# Mutations in a nanobody against a putative pterin-4-alpha-carbinolamine dehydratase

Target, from Actinomycetes: MSRLLDDEEIARQLRDLPGWERVEGHLVATYESPSFLEAVRLVEWVADEAEQMDHHPFVDIRMARTRWELWTHWRDGITQLDVELAHRIRQRAEATGARVTTAGDADDDGRRRGTPAPGPSTGPR

Starting nanobody, numbered sequentially along the chain: QVQLQESGGGLVQTGGSLRLSCKASGRTSGLGTMAWSRQAPGKQREFVASISLGDGSTYYSGSVKGRFTVSRDNAKETVYLQMNDLKPEDSAVYYCAALLSSFLSDDNELYLYWGRGTQVTVSS

Predicted complex (target, then binder):
């Protein structure tokens, strides 16, 4: 079971996760899929991965956009499990035609907007 | 799931050489880092070496630097550990580990995927 990552470790690993950022102790990103159906399929695929990892994301689906929020509830912070799940989300999203938006640009047609972090939990199970 | 399988362990004399292999299988798409660690009886698992599968960067523990070489064959989804000038204190079970991240870490607690290990025994 991974330990908490410190700030430097998180920053280094975010370099390989374009569009993902740290928001109040959580890893956050939004993907724009080619359609609503593809957004739902992305969520379904990621759900299978989360079950296999026994580590689950917080996800919000709005039209063709999925917002993902990851942290390790029982550690109250970010662990390597969160980074690995972010990579699985990114890899599948990219393979199926979704595009990441920057965390400060959660609405691609608006280019930039701040999004307050929602409540916690990508905790176990 | 990523599955890792080590091979190449065995018995060797002091000063000898062995080459370990670790083959990744399963959901290996986008693996970023693979590493070797070892554990002798009664001791904590010790980081040995890591390699980025992207750019080939490597990192070695001080106890093996200059004697061991980690390398990769991305086409075979395999990493190797060439161990030269072996000493009795190198005797251990050698484990392969991996991450999707390309982060080269010497902290065993960060690695999420682990093999079952292969025994290396160096006789005096």
């Amino acid at each position: 079971m991974s330990r908490l990552l410190d700030d430097e470790e998180i920053a280094r690993q975010l370099r390989d996760l374009p569009g993902w950022e740290r928001v109040e102790g959580h890893l956050v990103a939004t993907y724009e899929s080619p359609s609503f159906l593809e957004a739902v399929r992305l969520v379904e695929w990621v759900a299978d991965e989360a079950e296999q990892m026994d580590h689950h994301p917080f996800v919000d689906i709005r039209m063709a956009r999925t917002r993902w929020e990851l942290w390790t509830h029982w550690r109250d912070g970010i662990t390597q499990l969160d980074v690995e799940l972010a990579h699985r989300i990114r890899q599948r999203a990219e393979a199926t035609g979704a595009r990441v938006t920057t965390a400060g640009d959660a609405d691609d047609d608006g280019r930039r907007r701040g999004t307050p972090a929602p409540g916690p939990s990508t905790g176990p199970r | 799931q990523v599955q890792l399988q080590e091979s190449g362990g065995g018995l060797v004399q002091t000063g000898g050489s062995l080459r370990l292999s670790c083959k990744a299988s399963g959901r290996t798409s986008g693996l970023g880092t693979m590493a070797w660690s070892r554990q002798a009886p009664g001791k904590q698992r010790e980081f040995v070496a890591s390699i980025s599968l992207g750019d080939g960067s490597t990192y070695y523990s001080g106890s093996v630097k200059g004697r061991f070489t980690v390398s990769r064959d991305n086409a075979k989804e395999t990493v190797y550990l060439q161990m030269n000038d072996l000493k009795p204190e190198d005797s251990a079970v050698y484990y392969c580990a991996a991450l999707l991240s390309s982060f080269l870490s010497d902290d065993n607690e960060l690695y999420l995927y682990w093999g079952r290990g292969t025994q290396v025994t160096v006789s005096s």

All structures and effects on binding were computed by a model, not measured.

## Leucine 100 to serine and leucine 110 to histidine

These CDR3 mutations were predicted to impair binding severely. Leu100 had rested against the target's helical Glu84, His87 and Arg88, and Leu110 against its loop residue Arg3. The design could not be docked reliably, perhaps because polar side chains replaced two hydrophobic contacts.

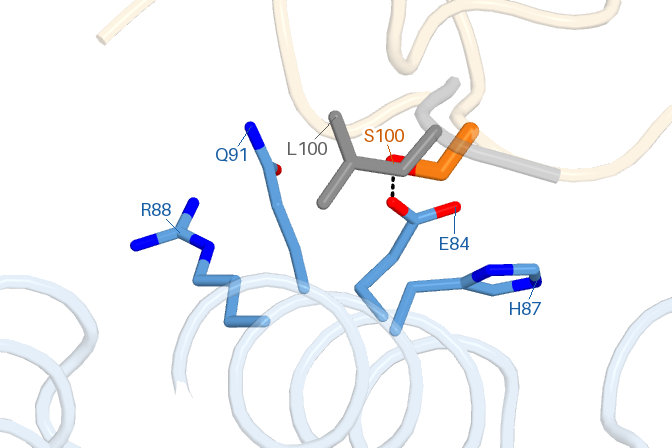
Leucine 100 to serine near target Glu84, His87 and Arg88, with the old side chain gray, the new one orange and target residues blue. These views use one predicted model apiece and draw its polar contacts as dashes; the text goes by what most predictions agree on, which may be fewer bonds.

## Serine 29 to phenylalanine and phenylalanine 103 to tyrosine

This design was superior by the score and became the parent sequence. In CDR1, Phe29 lay against target Gln91, which serine had only grazed. In CDR3, Tyr103 preserved the packing on target Glu9, Arg12 and Gln13 and added a hydrogen bond to Glu9. Either mutation could have supplied the gain.

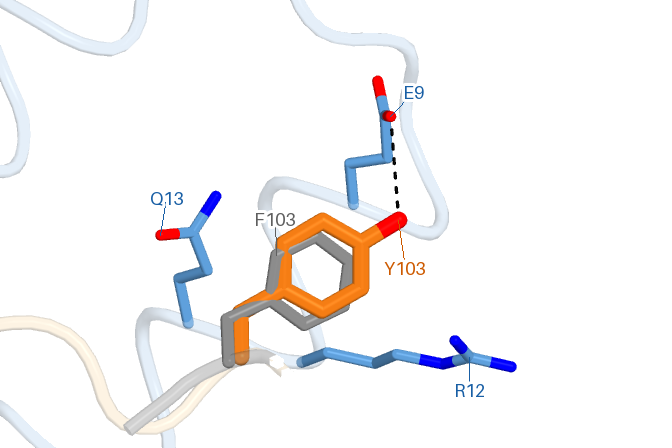
Phenylalanine 103 to tyrosine beside target Glu9, Arg12 and Gln13.

## Leucine 100 to tyrosine and serine 101 to aspartate

Together, these mutations were predicted to impair binding. Tyr100 lost leucine's contact with target Arg88. Asp101 traded serine's hydrogen bond to target Gln13 for one to His87, but brought a negative charge near target Asp16. The binder's Arg27 also approached Arg88, so repulsion may have outweighed a new salt bridge from binder Glu109 to target Arg3.

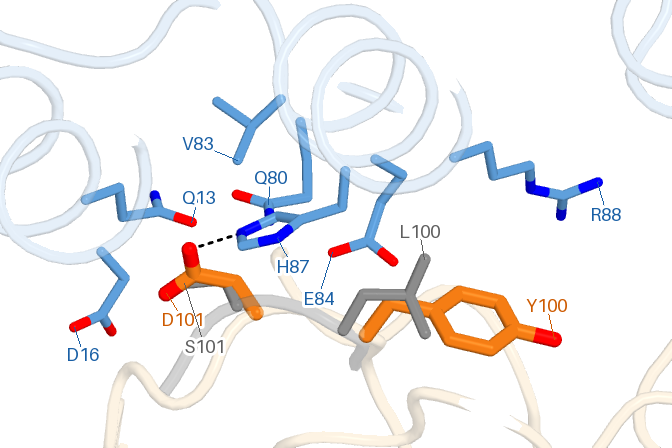
Serine 101 to aspartate and leucine 100 to tyrosine, with target Gln13, Asp16, His87 and Arg88.

## Glutamate 109 to tryptophan and leucine 110 to serine

The resulting design was far inferior by the score and had no dependable binding mode. In CDR3, Glu109 had only skimmed target Met1 and Arg3, whereas Leu110 had covered Arg3 and Leu5. Lost packing or tryptophan's bulk could have been responsible.

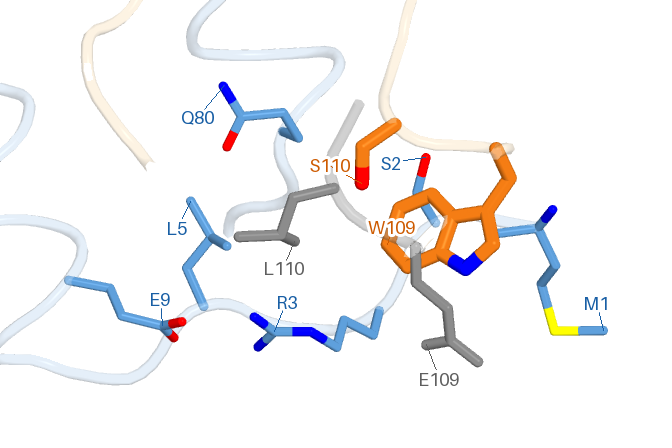
Leucine 110 to serine and glutamate 109 to tryptophan near target Met1, Arg3 and Leu5.

## Glycine 30 to serine

This CDR1 mutation was predicted to improve binding and was carried forward. The backbone hydrogen bond to target Gln91 persisted, and neighboring Phe29 gained contact with target Arg88, although binder Leu112 withdrew from target Gln80. Serine, being less flexible than glycine, may have steadied the loop.

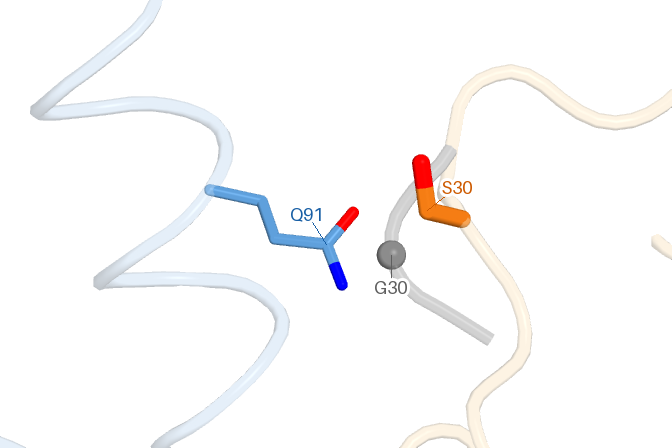
Glycine 30 to serine beside target Gln91.

## Tyrosine 103 to phenylalanine and aspartate 107 to phenylalanine

The score placed this design far below the parent sequence. Phe103 kept its packing but could not hydrogen-bond to target Glu9. In CDR3, Phe107 touched target Arg3 without aspartate's salt bridge, and binder Leu110 lost hold of Arg3 and Leu5. Since the starting design had accommodated Phe103, the missing charge pair was the likelier cause.

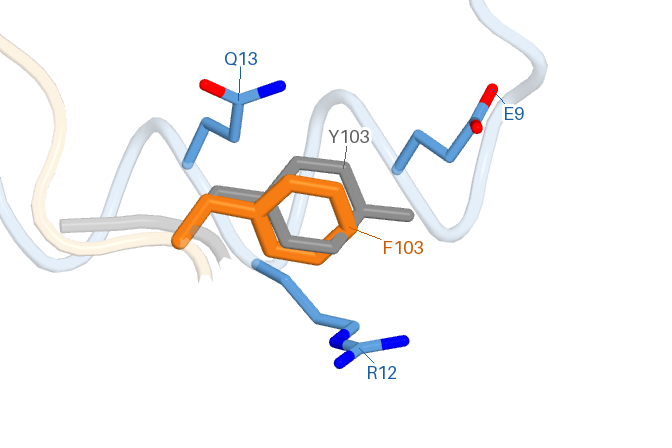
Tyrosine 103 to phenylalanine with target Glu9, Arg12 and Gln13.

## Leucine 99 to aspartate and leucine 110 to lysine

A large impairment of binding was predicted, and the nanobody's placement became uncertain. Leu99, in CDR3, had contacted target Gln80 and Glu84, and Leu110 had spanned Arg3, Leu5 and Gln80. The replacements plausibly introduced repulsion, aspartate with Glu84 and lysine with Arg3.

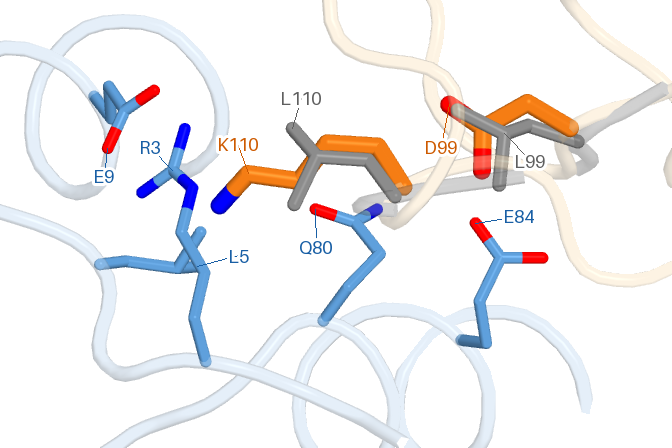
Leucine 110 to lysine and leucine 99 to aspartate, overlaid on the parent's pose near target Arg3, Leu5, Gln80 and Glu84.

## Phenylalanine 29 to tryptophan, leucine 99 to phenylalanine and aspartate 107 to glutamate

This combination was markedly inferior by the score and gave no trustworthy complex. In the parent sequence, Phe29 had met target Glu49, Arg88 and Gln91, Leu99 had met Gln80 and Glu84, and Asp107 had paired with Arg3. Each side chain grew, so crowding was possible, but no single cause could be assigned.

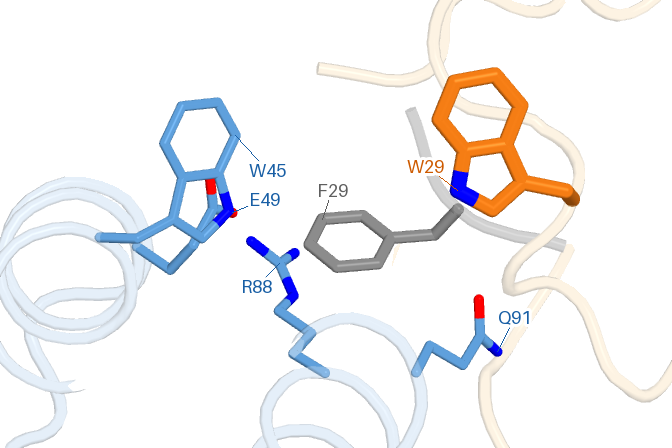
Phenylalanine 29 to tryptophan, overlaid on the parent's pose near target Glu49, Arg88 and Gln91.

## Tyrosine 103 to glutamate, leucine 110 to glycine and tyrosine 113 to arginine

These mutations were expected to impair binding greatly, and no reliable arrangement emerged. They removed the ring beside target Glu9, the leucine covering Arg3 and Leu5, and the hydrogen bond from CDR3's Tyr113 to Arg88. Both new charges may also have faced like charges on the target.

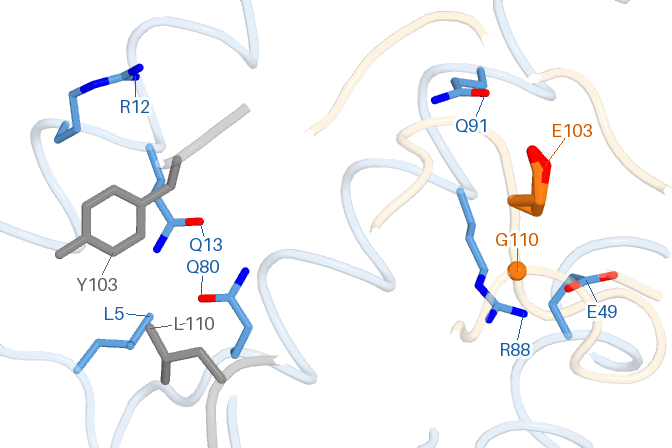
Tyrosine 103 to glutamate and leucine 110 to glycine, overlaid on the parent's pose near target Leu5, Arg12, Gln13 and Gln80.

## Leucine 99 to asparagine, tyrosine 103 to aspartate and glutamate 109 to valine

The design was far inferior by the score, with its orientation unresolved. Glu109 had made little contact, so the loss more probably arose from putting short polar residues where leucine had met target Gln80 and Glu84 and tyrosine had met Glu9, Arg12 and Gln13.

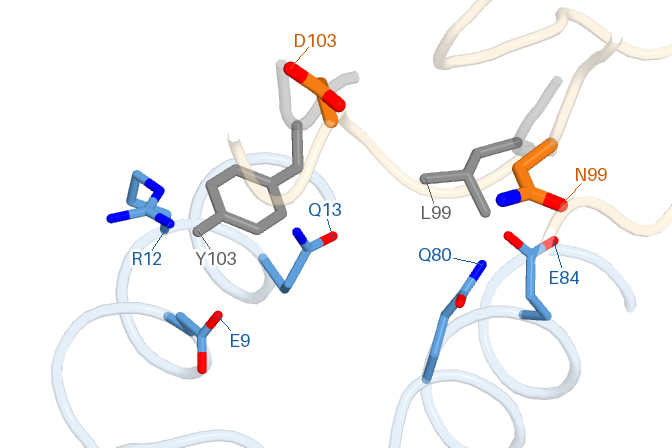
Tyrosine 103 to aspartate and leucine 99 to asparagine near target Glu9, Arg12, Gln13, Gln80 and Glu84.

## Tyrosine 113 to tryptophan

This mutation was predicted to impair binding. Tryptophan lay against target Arg88 but lost tyrosine's hydrogen bond to it, suggesting that the hydroxyl was worth more than a larger ring.

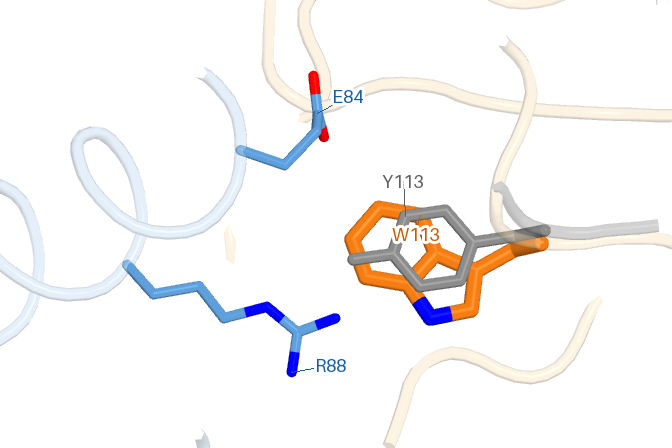
Tyrosine 113 to tryptophan beside target Glu84 and Arg88.

## Glutamate 109 to methionine

Predicted binding was essentially unchanged, and the mutation was not kept. Methionine settled against target Arg3, which glutamate had only brushed. This peripheral contact apparently added little.

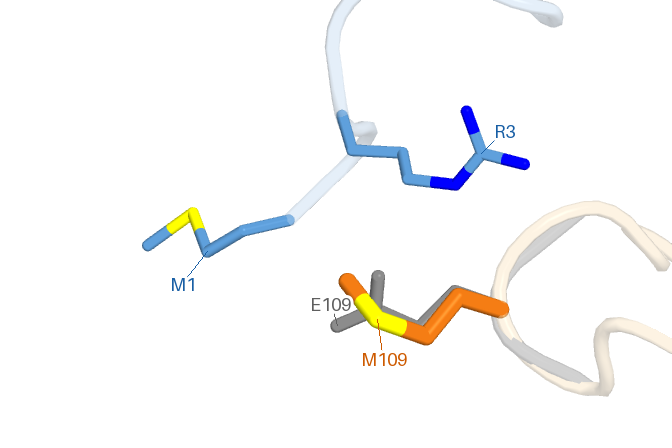
Glutamate 109 to methionine near target Met1 and Arg3.

## Phenylalanine 29 to tryptophan and leucine 100 to histidine

By the score, this pair was much inferior to the parent sequence. Trp29 lost target Glu49 and Arg88 and scarcely reached Gln91, whose hydrogen bond with binder Ser30 disappeared. His100 retained the backbone bond to target Glu84 but packed only against His87. Both rings seemed to fit this helix poorly.

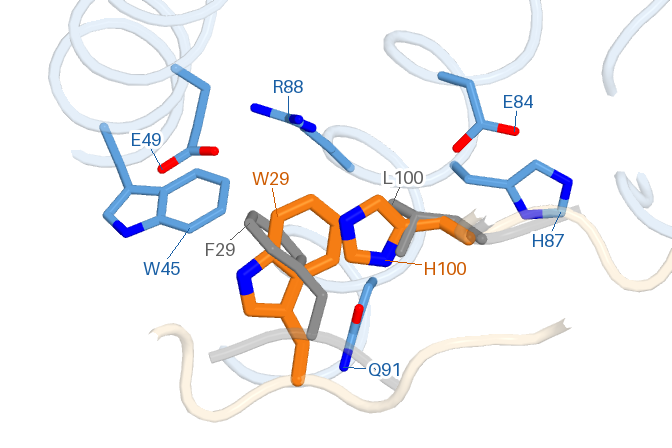
Leucine 100 to histidine and phenylalanine 29 to tryptophan, with target Glu49, Glu84, His87, Arg88 and Gln91.

## Tyrosine 103 to lysine

On its own, this mutation was predicted to impair binding severely. Lysine formed a salt bridge with target Glu9 and touched Gln80, but abandoned the ring's packing on Glu9, Arg12 and Gln13. Binder Ser101 switched its hydrogen bond from target Gln13 to Gln80 and Glu84, and binder Asp107 lost its salt bridge to Arg3. The ring may therefore have helped position the whole loop.

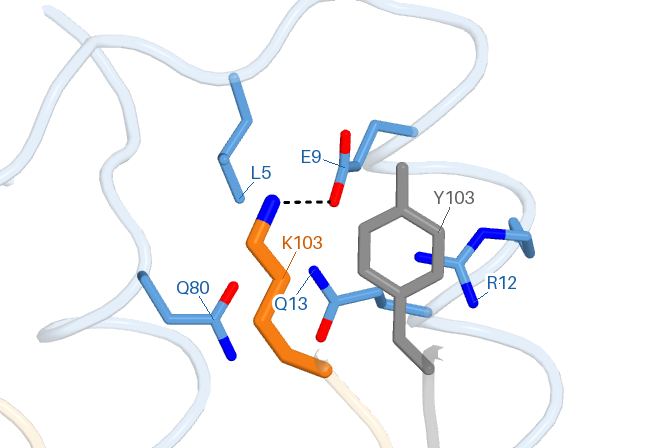
Tyrosine 103 to lysine among target Glu9, Arg12, Gln13 and Gln80.

## Serine 101 to asparagine, tyrosine 103 to glutamate and leucine 110 to methionine

This design also proved far inferior by the score. Asn101 hydrogen-bonded to target His87 and the Gln13 backbone, and Glu103 formed a salt bridge with Arg12. However, Glu103 no longer covered Glu9 or Gln13, and Met110 made only glancing contacts. The new polar bonds apparently could not replace the lost packing.

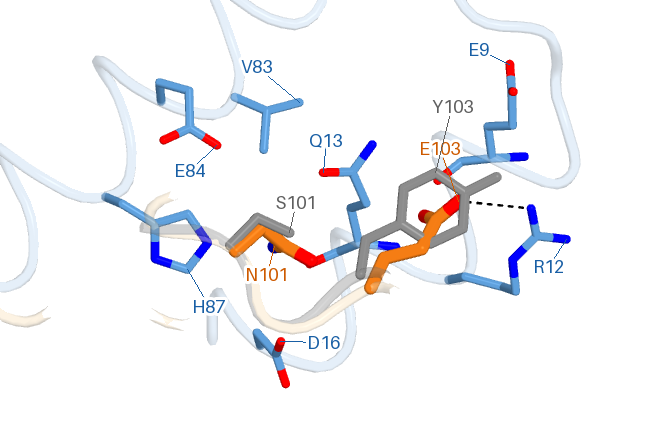
Serine 101 to asparagine and tyrosine 103 to glutamate, with target Glu9, Arg12, Gln13 and His87.

## Serine 52 to asparagine, leucine 99 to tyrosine and glutamate 109 to glutamine

These mutations were predicted to improve binding, and all entered the parent sequence. Position 52, in CDR2, still made no lasting contact, and Gln109 remained marginal. Tyr99 kept target Gln80 but released Glu84, which binder Tyr113 now packed against and hydrogen-bonded, while binder Leu112 regained Gln80. This rearrangement may have outweighed two lost hydrogen bonds, from the Ser101 backbone to target Glu84 and from Tyr103 to target Glu9. No mutation could be credited individually.

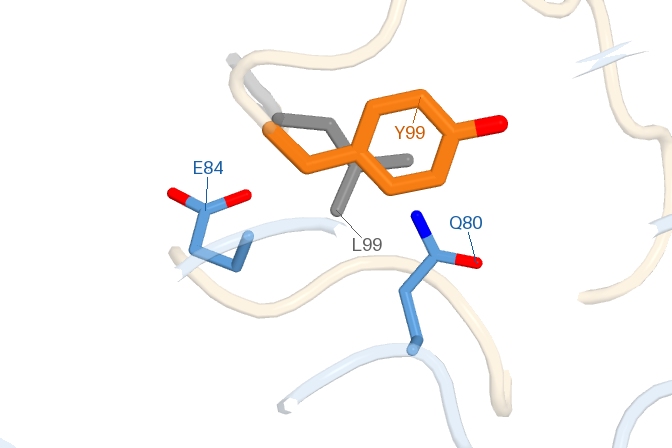
Leucine 99 to tyrosine beside target Gln80 and Glu84.

## Phenylalanine 29 to glutamine and leucine 112 to threonine

The prediction for this pair was a large impairment of binding. Gln29 lost the ring's contact with target Arg88. In CDR3, Leu112 had covered target Gln80, Leu81 and Glu84, whereas the shorter threonine hardly reached Glu84, and neighboring Tyr113 lost that residue too. Both sites appeared to need hydrophobic bulk, although neither was tested alone.

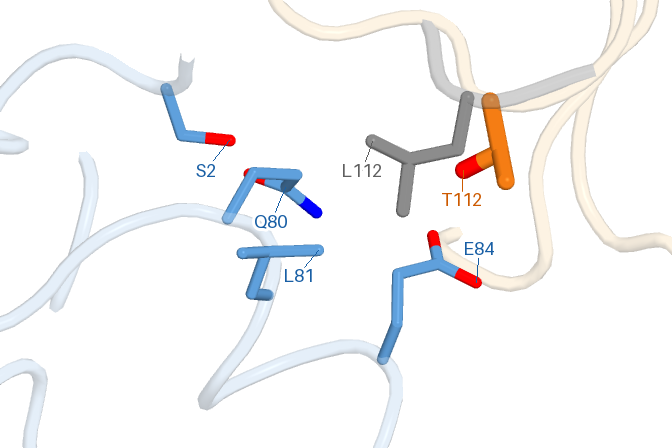
Leucine 112 to threonine near target Gln80, Leu81 and Glu84.

## Leucine 100 to isoleucine

The isomer was inferior by the score. It kept leucine's contacts with target Glu84, His87 and Arg88 and added Gln91, but binder Ser102 lost a hydrogen bond to target Asp16. Branching nearer the backbone may have shifted the loop, though the contacts did not establish this.

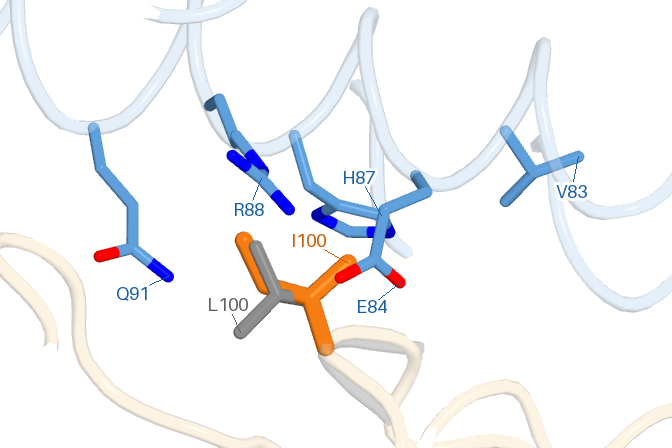
Leucine 100 to isoleucine among target Glu84, His87, Arg88 and Gln91.

## The final design and the target's preferences

The best design carried Phe29, Ser30, Asn52, Tyr99, Tyr103 and Gln109. It was far superior to the starting nanobody by the score, and its interface was predicted with confidence.

Final sequence: QVQLQESGGGLVQTGGSLRLSCKASGRTFSLGTMAWSRQAPGKQREFVASINLGDGSTYYSGSVKGRFTVSRDNAKETVYLQMNDLKPEDSAVYYCAAYLSSYLSDDNQLYLYWGRGTQVTVSS

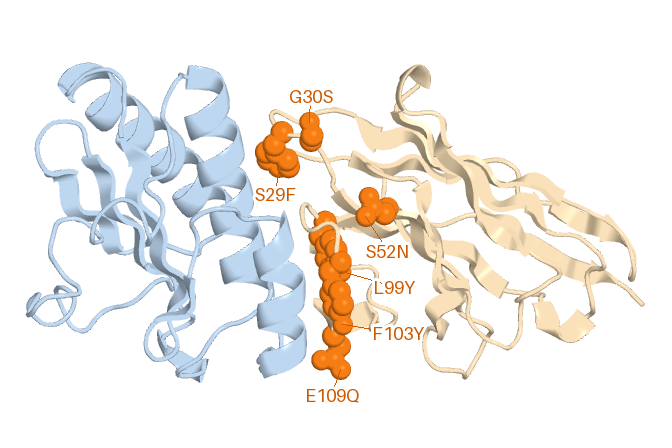
The final complex, with the target pale blue, the binder pale orange and side chains differing from the start as orange spheres.

The predictions favored a binder whose CDR3 covered three neighboring target surfaces. Along the helix from Gln80 to Gln91, they favored leucines at binder positions 100 and 112, tyrosines at 99 and 113, and support from Phe29 and Ser30 in CDR1. The helix bearing target Glu9, Arg12, Gln13 and Asp16 suited an aromatic ring at binder position 103 and small hydrogen-bonding serines at 101 and 102. The target's N-terminal loop suited binder Asp107 paired with Arg3, and Leu110 against Arg3 and Leu5. Binder position 109 appeared tolerant.

The predictions disfavored a charge in place of the ring at 103, tryptophan at 113 and even isoleucine at 100. Designs with tryptophan at 29 or any replacement of Leu110 also fared badly, although these always carried other mutations. Despite its many charged residues, the target appeared to reward closely fitted hydrophobic and aromatic side chains more than salt bridges gained at their expense.